Scientist: The target is an XRE-family HTH domain transcriptional regulator from Lachnospiraceae: MEYEGWKVGQEIRKLRNQKNMTIEELSFKLGMSTSHINQLELGSRKMSIDLLYKIMGELEADANTVLAIPVKSEKRKGISIDAELEGIPSEKKMYLMGIFSQMIQTFPGELC

The starting antibody Fv, numbered sequentially along each chain, is: VH: EVQLQQPGPVLVKPGASVRMSCKASGYTFTDHGINWVKQSHGKSLEWIGIIAPKNDLTKYNQKFKGKATLTVDTSSSTAYMELNSLTSEDSAVYYCTRIDVTDESYRGLAYWGQGTSVTVSS VL: DVVLTQTPLSLPVNIGDQASISCKSTKSLLYDEEIAELDWYLQKPGQSPQLLIYLVSNRYSGVPDRFSGSGSGTDFTLKISRVEAEDLGVYYCFQSLRGRTFGSGTKLEIK

Here is the predicted structure of the unmutated complex.
Amino acid sequence: MEYEGWKVGQEIRKLRNQKNMTIEELSFKLGMSTSHINQLELGSRKMSIDLLYKIMGELEADANTVLAIPVKSEKRKGISIDAELEGIPSEKKMYLMGIFSQMIQTFPGELC
Amino acid sequence: EVQLQQPGPVLVKPGASVRMSCKASGYTFTDHGINWVKQSHGKSLEWIGIIAPKNDLTKYNQKFKGKATLTVDTSSSTAYMELNSLTSEDSAVYYCTRIDVTDESYRGLAYWGQGTSVTVSS
Amino acid sequence: DVVLTQTPLSLPVNIGDQASISCKSTKSLLYDEEIAELDWYLQKPGQSPQLLIYLVSNRYSGVPDRFSGSGSGTDFTLKISRVEAEDLGVYYCFQSLRGRTFGSGTKLEIK
């Protein structure tokens, strides 16, 4: 897995905008120059580990998010099922959930 | 067009305070910080501090902590600097200035007010 | 703290001469061997400073191509290939990597 500056920079910018911060405000809080943060967001600079820790704290994000690393988790799988059921009438949703429950209960234990 | 407007010269007495303005126009005031710079007669420029108008965050050069106070009035797009306990060493021209930065580029302190000359005289 | 020392303090020239101004930093202005954060300003008589060069070598909009900046680390140079009357004034370097510091200034003036 390689450091991809343009993806990391996009994620930092996205997180900063979600916090309604300007580049100058983020540079304030990080103790970095405005040009440094601008170049980081454009992907023309890499961040140090020390800067990563500061960014995680100020933008309230974990390292995988800031570094644009894909994450697989049980929460994502559960959210995906709920998302697939979104917009389905309650009657159909209950029916489908019943089928899923039955499939889980009857599924061989060594195949999961 | 980005403009920073500062008042003309002021004469003040030692021990007093002075508050000078920097009225911004031509851009969204809350998107950029306002820096302040001191220029003593015949001497180099000194960075005093910066204020971010969106949330009133300030950062000061250690030399000017306790001497300068930076504030903003967002409704009038105006930044202010107050200098207290004035001495002859505070006689200088004071500039406000703003960085030219966008998502596409950083270009430095491109926008400057015309400066306010402060003379501290008995 | 970073100190920027400029040489010479005064540079007398004739119109049409080449001029060269040095700025030396007490600490490296490179972060992780990347672009140095040093800018150049001109203050003409009776005027506010104006941005000439940002990030060592990039000319600001409207700055003539007779101005060029170079350097790395701790040593930086501003060159004017052919001095014109409108170039007269005081030149300052500026760093923003560690705090914000202006250089001592170099006055470009007619011989």

All structures here are computed rather than measured, as is every verdict on whether a change strengthens, weakens or maintains binding.

What happens in the first round, with VL Y31F/L55Y?

Colleague: The pair underperforms the start by a wide margin in silico. VL Tyr31, in CDR-L1, lies against target Met32 and His36 and hydrogen-bonds to target Ser48, while VL Leu55, in CDR-L2, only grazes target Ser35 and Gln39. The variant cannot be placed reliably on the target. The lost hydroxyl or the added bulk could be responsible, and neither change is kept.

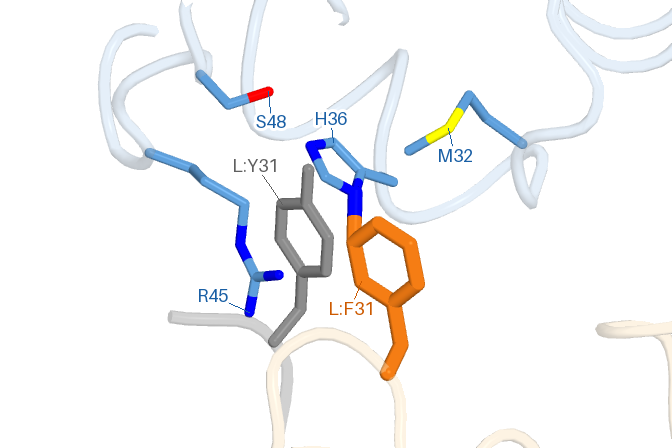
VL Y31F near target Met32, His36, Arg45 and Ser48, with the old side chain gray, the new one orange and target residues blue. In every panel, a dashed line is a polar contact in that particular model; the discussion ignores those that don't recur across predictions.

Scientist: What about VH S105T?

Colleague: The predicted effect is negative, so the start remains the current lead. This CDR-H3 serine just brushes target Asn38, yet threonine leaves the binding mode uncertain. Its branched side chain may disturb the loop, but so faint a contact explains little.

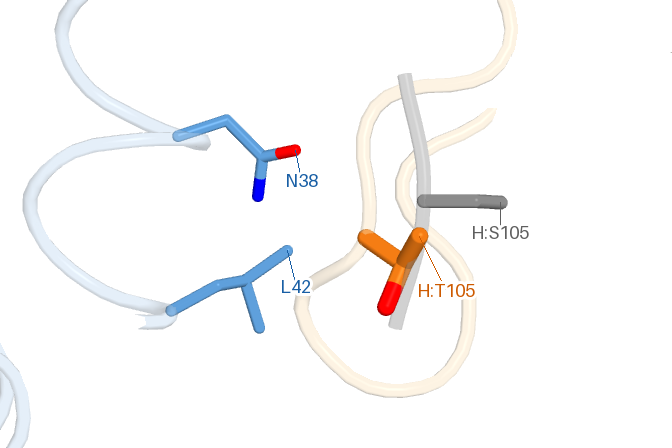
VH S105T beside target Asn38 and Leu42.

Scientist: And VH T58I together with VL S96H?

Colleague: That combination outperforms the start in silico and becomes the current lead. VH position 58, in CDR-H2, skims target Phe28 before and after. In CDR-L3, VL Ser96 lightly touches target Ser33, and histidine also reaches target Ser35. Elsewhere, VH Asn55 gains a backbone hydrogen bond to target Glu25. The loops may settle into a better fit, though neither change can be credited alone.

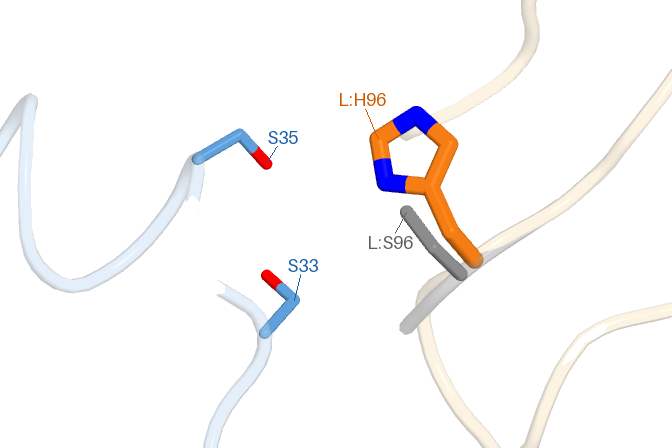
VL S96H with target Ser33 and Ser35.

Scientist: How does VH D103K fare on that background?

Colleague: It is expected to reduce affinity sharply and is dropped. VH Asp103, in CDR-H3, rests against target Arg13, makes a backbone hydrogen bond to it and forms a salt bridge with target Arg16. Target Glu41 is also close, which might seem to invite a lysine, but no dependable complex emerges. Placing a positive charge beside the arginines probably costs more than relieving that repulsion gains.

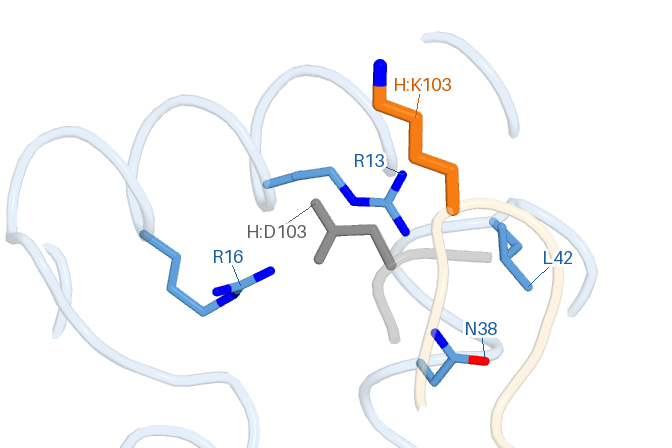
VH D103K among target Arg13, Arg16, Asn38 and Leu42.

Scientist: What does VH L57W do?

Colleague: The predicted effect is about neutral, and leucine stays. Either side chain at this CDR-H2 position sits against target Glu25, Phe28 and Lys29. Some contacts appear, including VH Trp47 with target Phe28 and VH Ile50 with target Glu24. However, backbone hydrogen bonds disappear between VH Gly33 and target Glu24, and between VH Asn55 and target Glu25. Gains and losses seem to cancel.

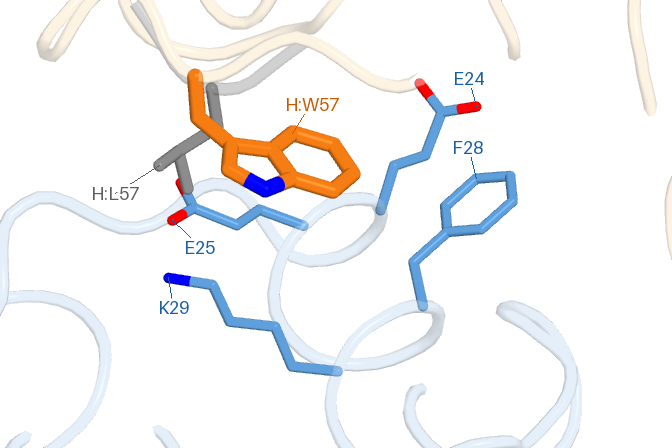
VH L57W, with the old binder laid onto the new pose, near target Glu24, Glu25, Phe28 and Lys29.

Scientist: And VH E104M?

Colleague: It heavily underperforms the current lead in silico. VH Glu104, in CDR-H3, has only a glancing contact with target Leu42, and the methionine variant has no trustworthy placement. That contact doesn't explain the loss. Perhaps the negative charge complements the nearby target Arg13 and Arg16.

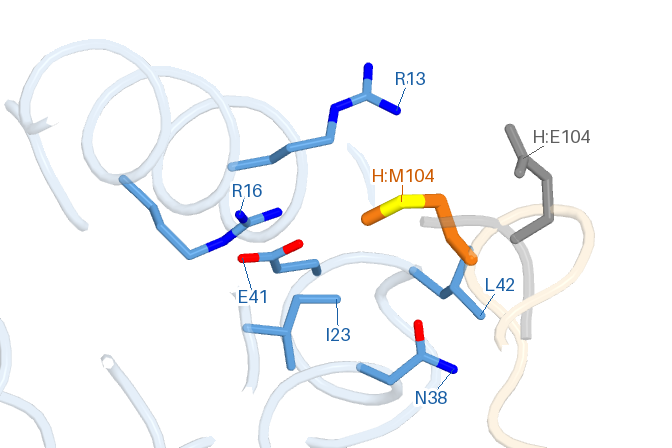
VH E104M with target Arg13, Arg16, Ile23, Asn38, Glu41 and Leu42.

Scientist: What comes of VL Y31N?

Colleague: The predicted effect is strongly negative, so tyrosine is retained. In the current lead it nestles against target Met32, His36 and Arg45, with a backbone hydrogen bond to that arginine. With asparagine, the complex is no longer well defined. A small polar amide presumably cannot replace the broad packing surface of the ring.

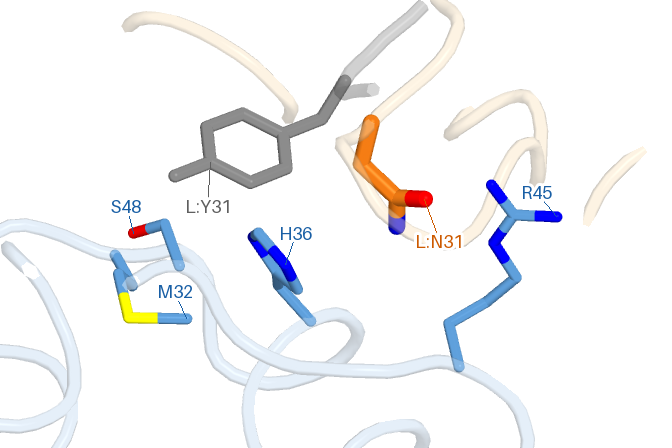
VL Y31N beside target Met32, His36, Arg45 and Ser48.

Scientist: How about VH T102S?

Colleague: It is expected to reduce affinity greatly and is set aside. VH Thr102, in CDR-H3, makes a backbone hydrogen bond to target Asn38. Serine could do that in principle, yet it yields no reliable pose. The contacts leave this unexplained, although threonine's methyl group may help hold the loop in shape.

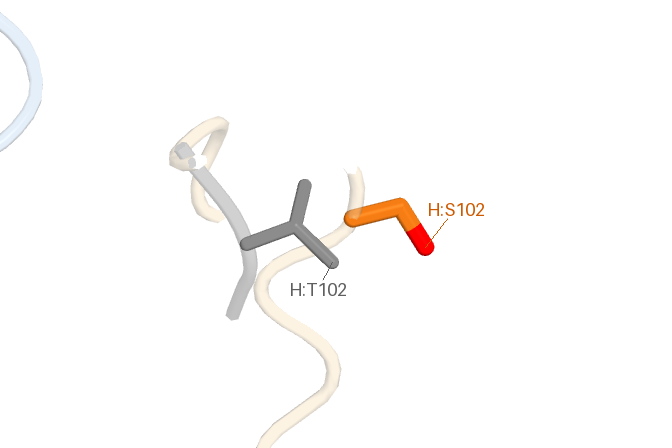
VH T102S, with no target residue close enough to be drawn.

Scientist: What does the round with VH N55H show?

Colleague: Histidine is expected to enhance affinity, and it joins the current lead. Like asparagine at this CDR-H2 site, it presses against target Glu25 and hydrogen-bonds to it through both backbone and side chain. VH Ile50 meanwhile loses its packing with target Phe28. No new contact accounts for the gain, but the imidazole ring may fit the glutamate better while still donating a hydrogen bond.

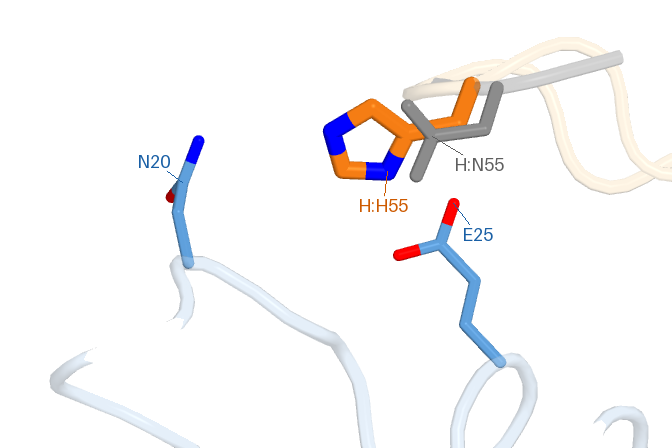
VH N55H near target Asn20 and Glu25.

Scientist: And VH K59I?

Colleague: That underperforms badly in silico, so lysine stays. VH Lys59, in CDR-H2, lies along target Phe28, whereas isoleucine gives no convincing bound arrangement. A long, flexible lysine can cover an aromatic ring while keeping its charge in water, which a short, branched hydrophobe may be unable to mimic.

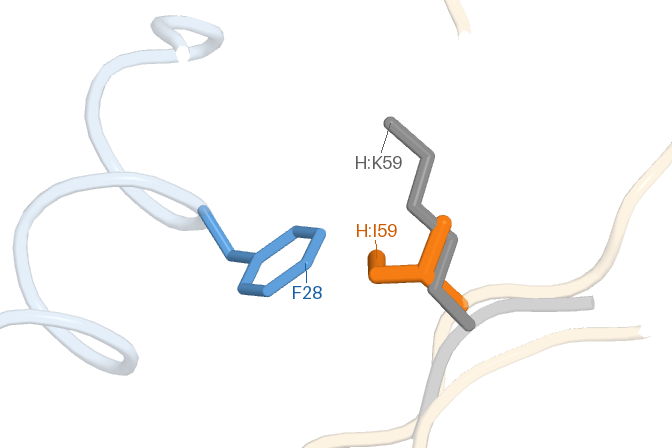
VH K59I next to target Phe28.

Scientist: What is the result for VH L57P?

Colleague: A large negative effect is predicted, and the change is discarded. Leucine spans target Glu25, Phe28 and Lys29, but proline keeps only Phe28, and VH Lys54 loses contact with target Thr22. Since tryptophan covers the same patch as leucine and is tolerated, reach seems to matter here. Proline may also strain the CDR-H2 backbone.

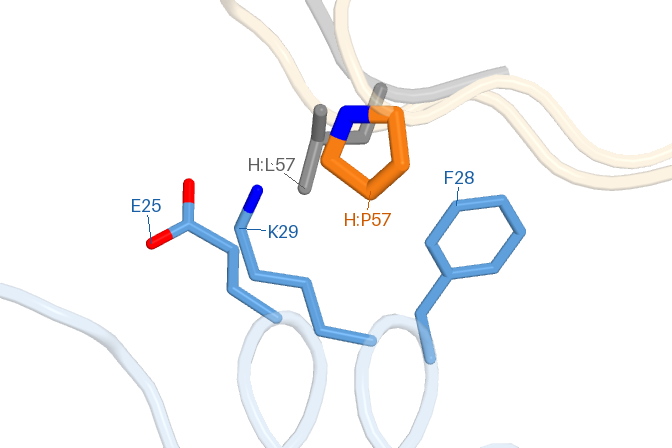
VH L57P with target Glu25, Phe28 and Lys29.

Scientist: How does VH S105Q with VL D32G compare?

Colleague: Together they underperform the current lead in silico, and neither carries forward. Glutamine keeps serine's marginal contact with target Asn38 and adds an equally faint one with target Leu42. VL position 32, in CDR-L1, has no consistent target contact in either form. VH Lys54 stops packing against target Asn20. Glycine might loosen its loop, but the two changes cannot be separated.

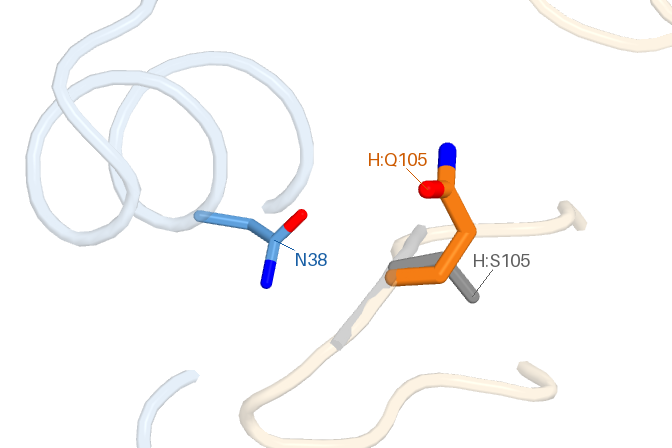
VH S105Q beside target Asn38.

Scientist: What about VH A52L?

Colleague: The predicted effect is positive, making this the current lead. Alanine, in CDR-H2, scarcely reaches target Glu25, while leucine fits against target Glu24, Glu25 and Phe28. VH Lys54 also trades packing with target Thr22 for Glu25. Leucine probably fills spare room along this helix, meeting the aromatic ring and the nonpolar stems of the glutamates.

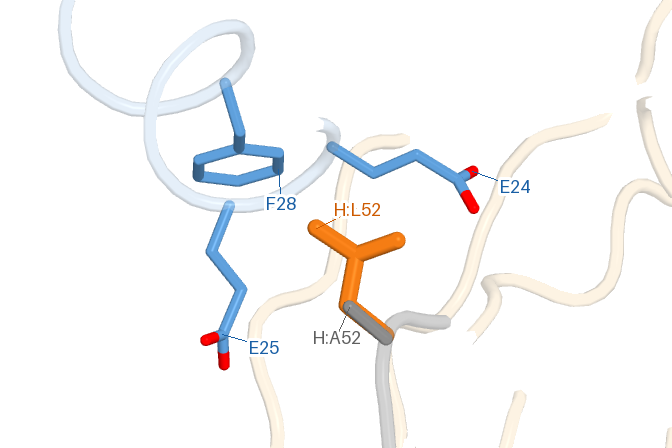
VH A52L with target Glu24, Glu25 and Phe28.

Scientist: And VH L52R, at the same position?

Colleague: Arginine is expected to reduce affinity steeply, so leucine remains. It still touches target Glu24 and Phe28, but loses Glu25 and forms no salt bridge. VH His55 loses its packing and backbone hydrogen bond with target Glu25, and VH Lys59 comes off target Phe28. A new contact between VL Ile35 and target Gln39 evidently fails to compensate. Despite the complementary charge, arginine appears too long or too polar for this space.

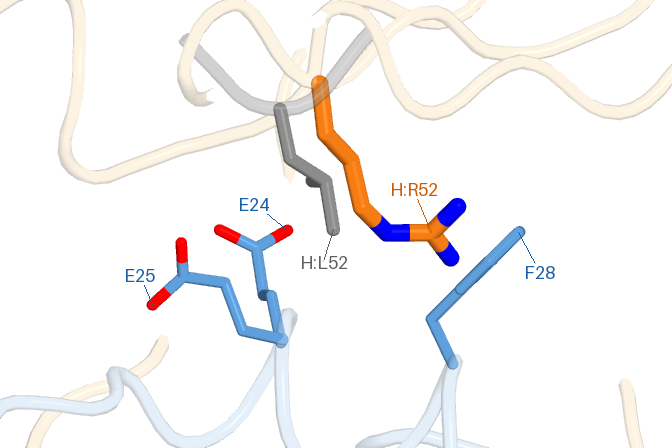
VH L52R with target Glu24, Glu25 and Phe28.

Scientist: What happens with VH G33A plus VL Y31F?

Colleague: The pair underperforms in silico and is not adopted. VH Ala33, in CDR-H1, preserves glycine's backbone hydrogen bond to target Glu24. VL Phe31 keeps target His36 but gives up Met32 and the Ser48 hydrogen bond, gaining packing and a backbone hydrogen bond with target Arg45. VH Leu52 pulls away from target Glu24 and Phe28, and VH Lys54 exchanges its hydrogen bond to target Asn20 for a salt bridge with Glu25. The added methyl or the missing hydroxyl could be shifting the fit, but neither is tested alone.

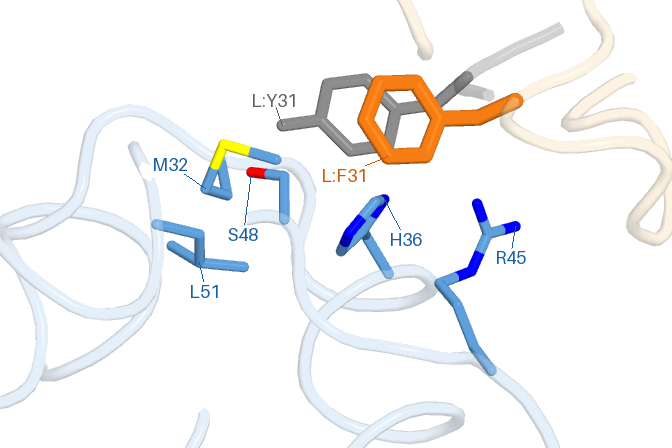
VL Y31F among target Met32, His36, Arg45, Ser48 and Leu51.

Scientist: Which design is best overall?

Colleague: The one carrying VH A52L/N55H/T58I and VL S96H. It far outperforms the start in silico, and its interface is predicted with confidence: VH: EVQLQQPGPVLVKPGASVRMSCKASGYTFTDHGINWVKQSHGKSLEWIGIILPKHDLIKYNQKFKGKATLTVDTSSSTAYMELNSLTSEDSAVYYCTRIDVTDESYRGLAYWGQGTSVTVSS VL: DVVLTQTPLSLPVNIGDQASISCKSTKSLLYDEEIAELDWYLQKPGQSPQLLIYLVSNRYSGVPDRFSGSGSGTDFTLKISRVEAEDLGVYYCFQHLRGRTFGSGTKLEIK

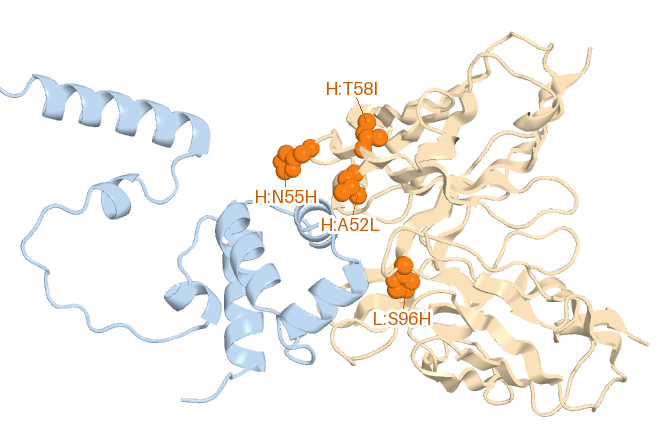
The whole final complex, with the target pale blue, the binder pale orange and side chains that differ from the start as orange spheres.

Scientist: So what does this target want from a binder?

Colleague: Along the target helix bearing Glu24, Glu25 and Phe28, the predictions favor close packing from CDR-H2. That means leucine at VH 52, a hydrogen-bonding histidine at VH 55, a sizeable hydrophobe at VH 57 and lysine at VH 59. VH His32 and Gly33 add hydrogen bonds to target Glu24.

In CDR-H3, they favor keeping VH Thr102 and Tyr106, which make backbone hydrogen bonds to target Asn38, and the acidic VH Asp103 and Glu104 near target Arg13 and Arg16. In CDR-L1, the preferred design keeps VL Tyr31 against target Met32 and His36. VL Glu34 and Glu37 pair with target Arg45, though neither is varied here.

The predictions argue against arginine at VH 52, proline at VH 57, isoleucine at VH 59, removing either of those CDR-H3 acids, or losing the ring at VL 31. Even swaps between serine and threonine at VH 102 and 105 are disfavored, so a side chain that hardly meets the target is not necessarily free to change.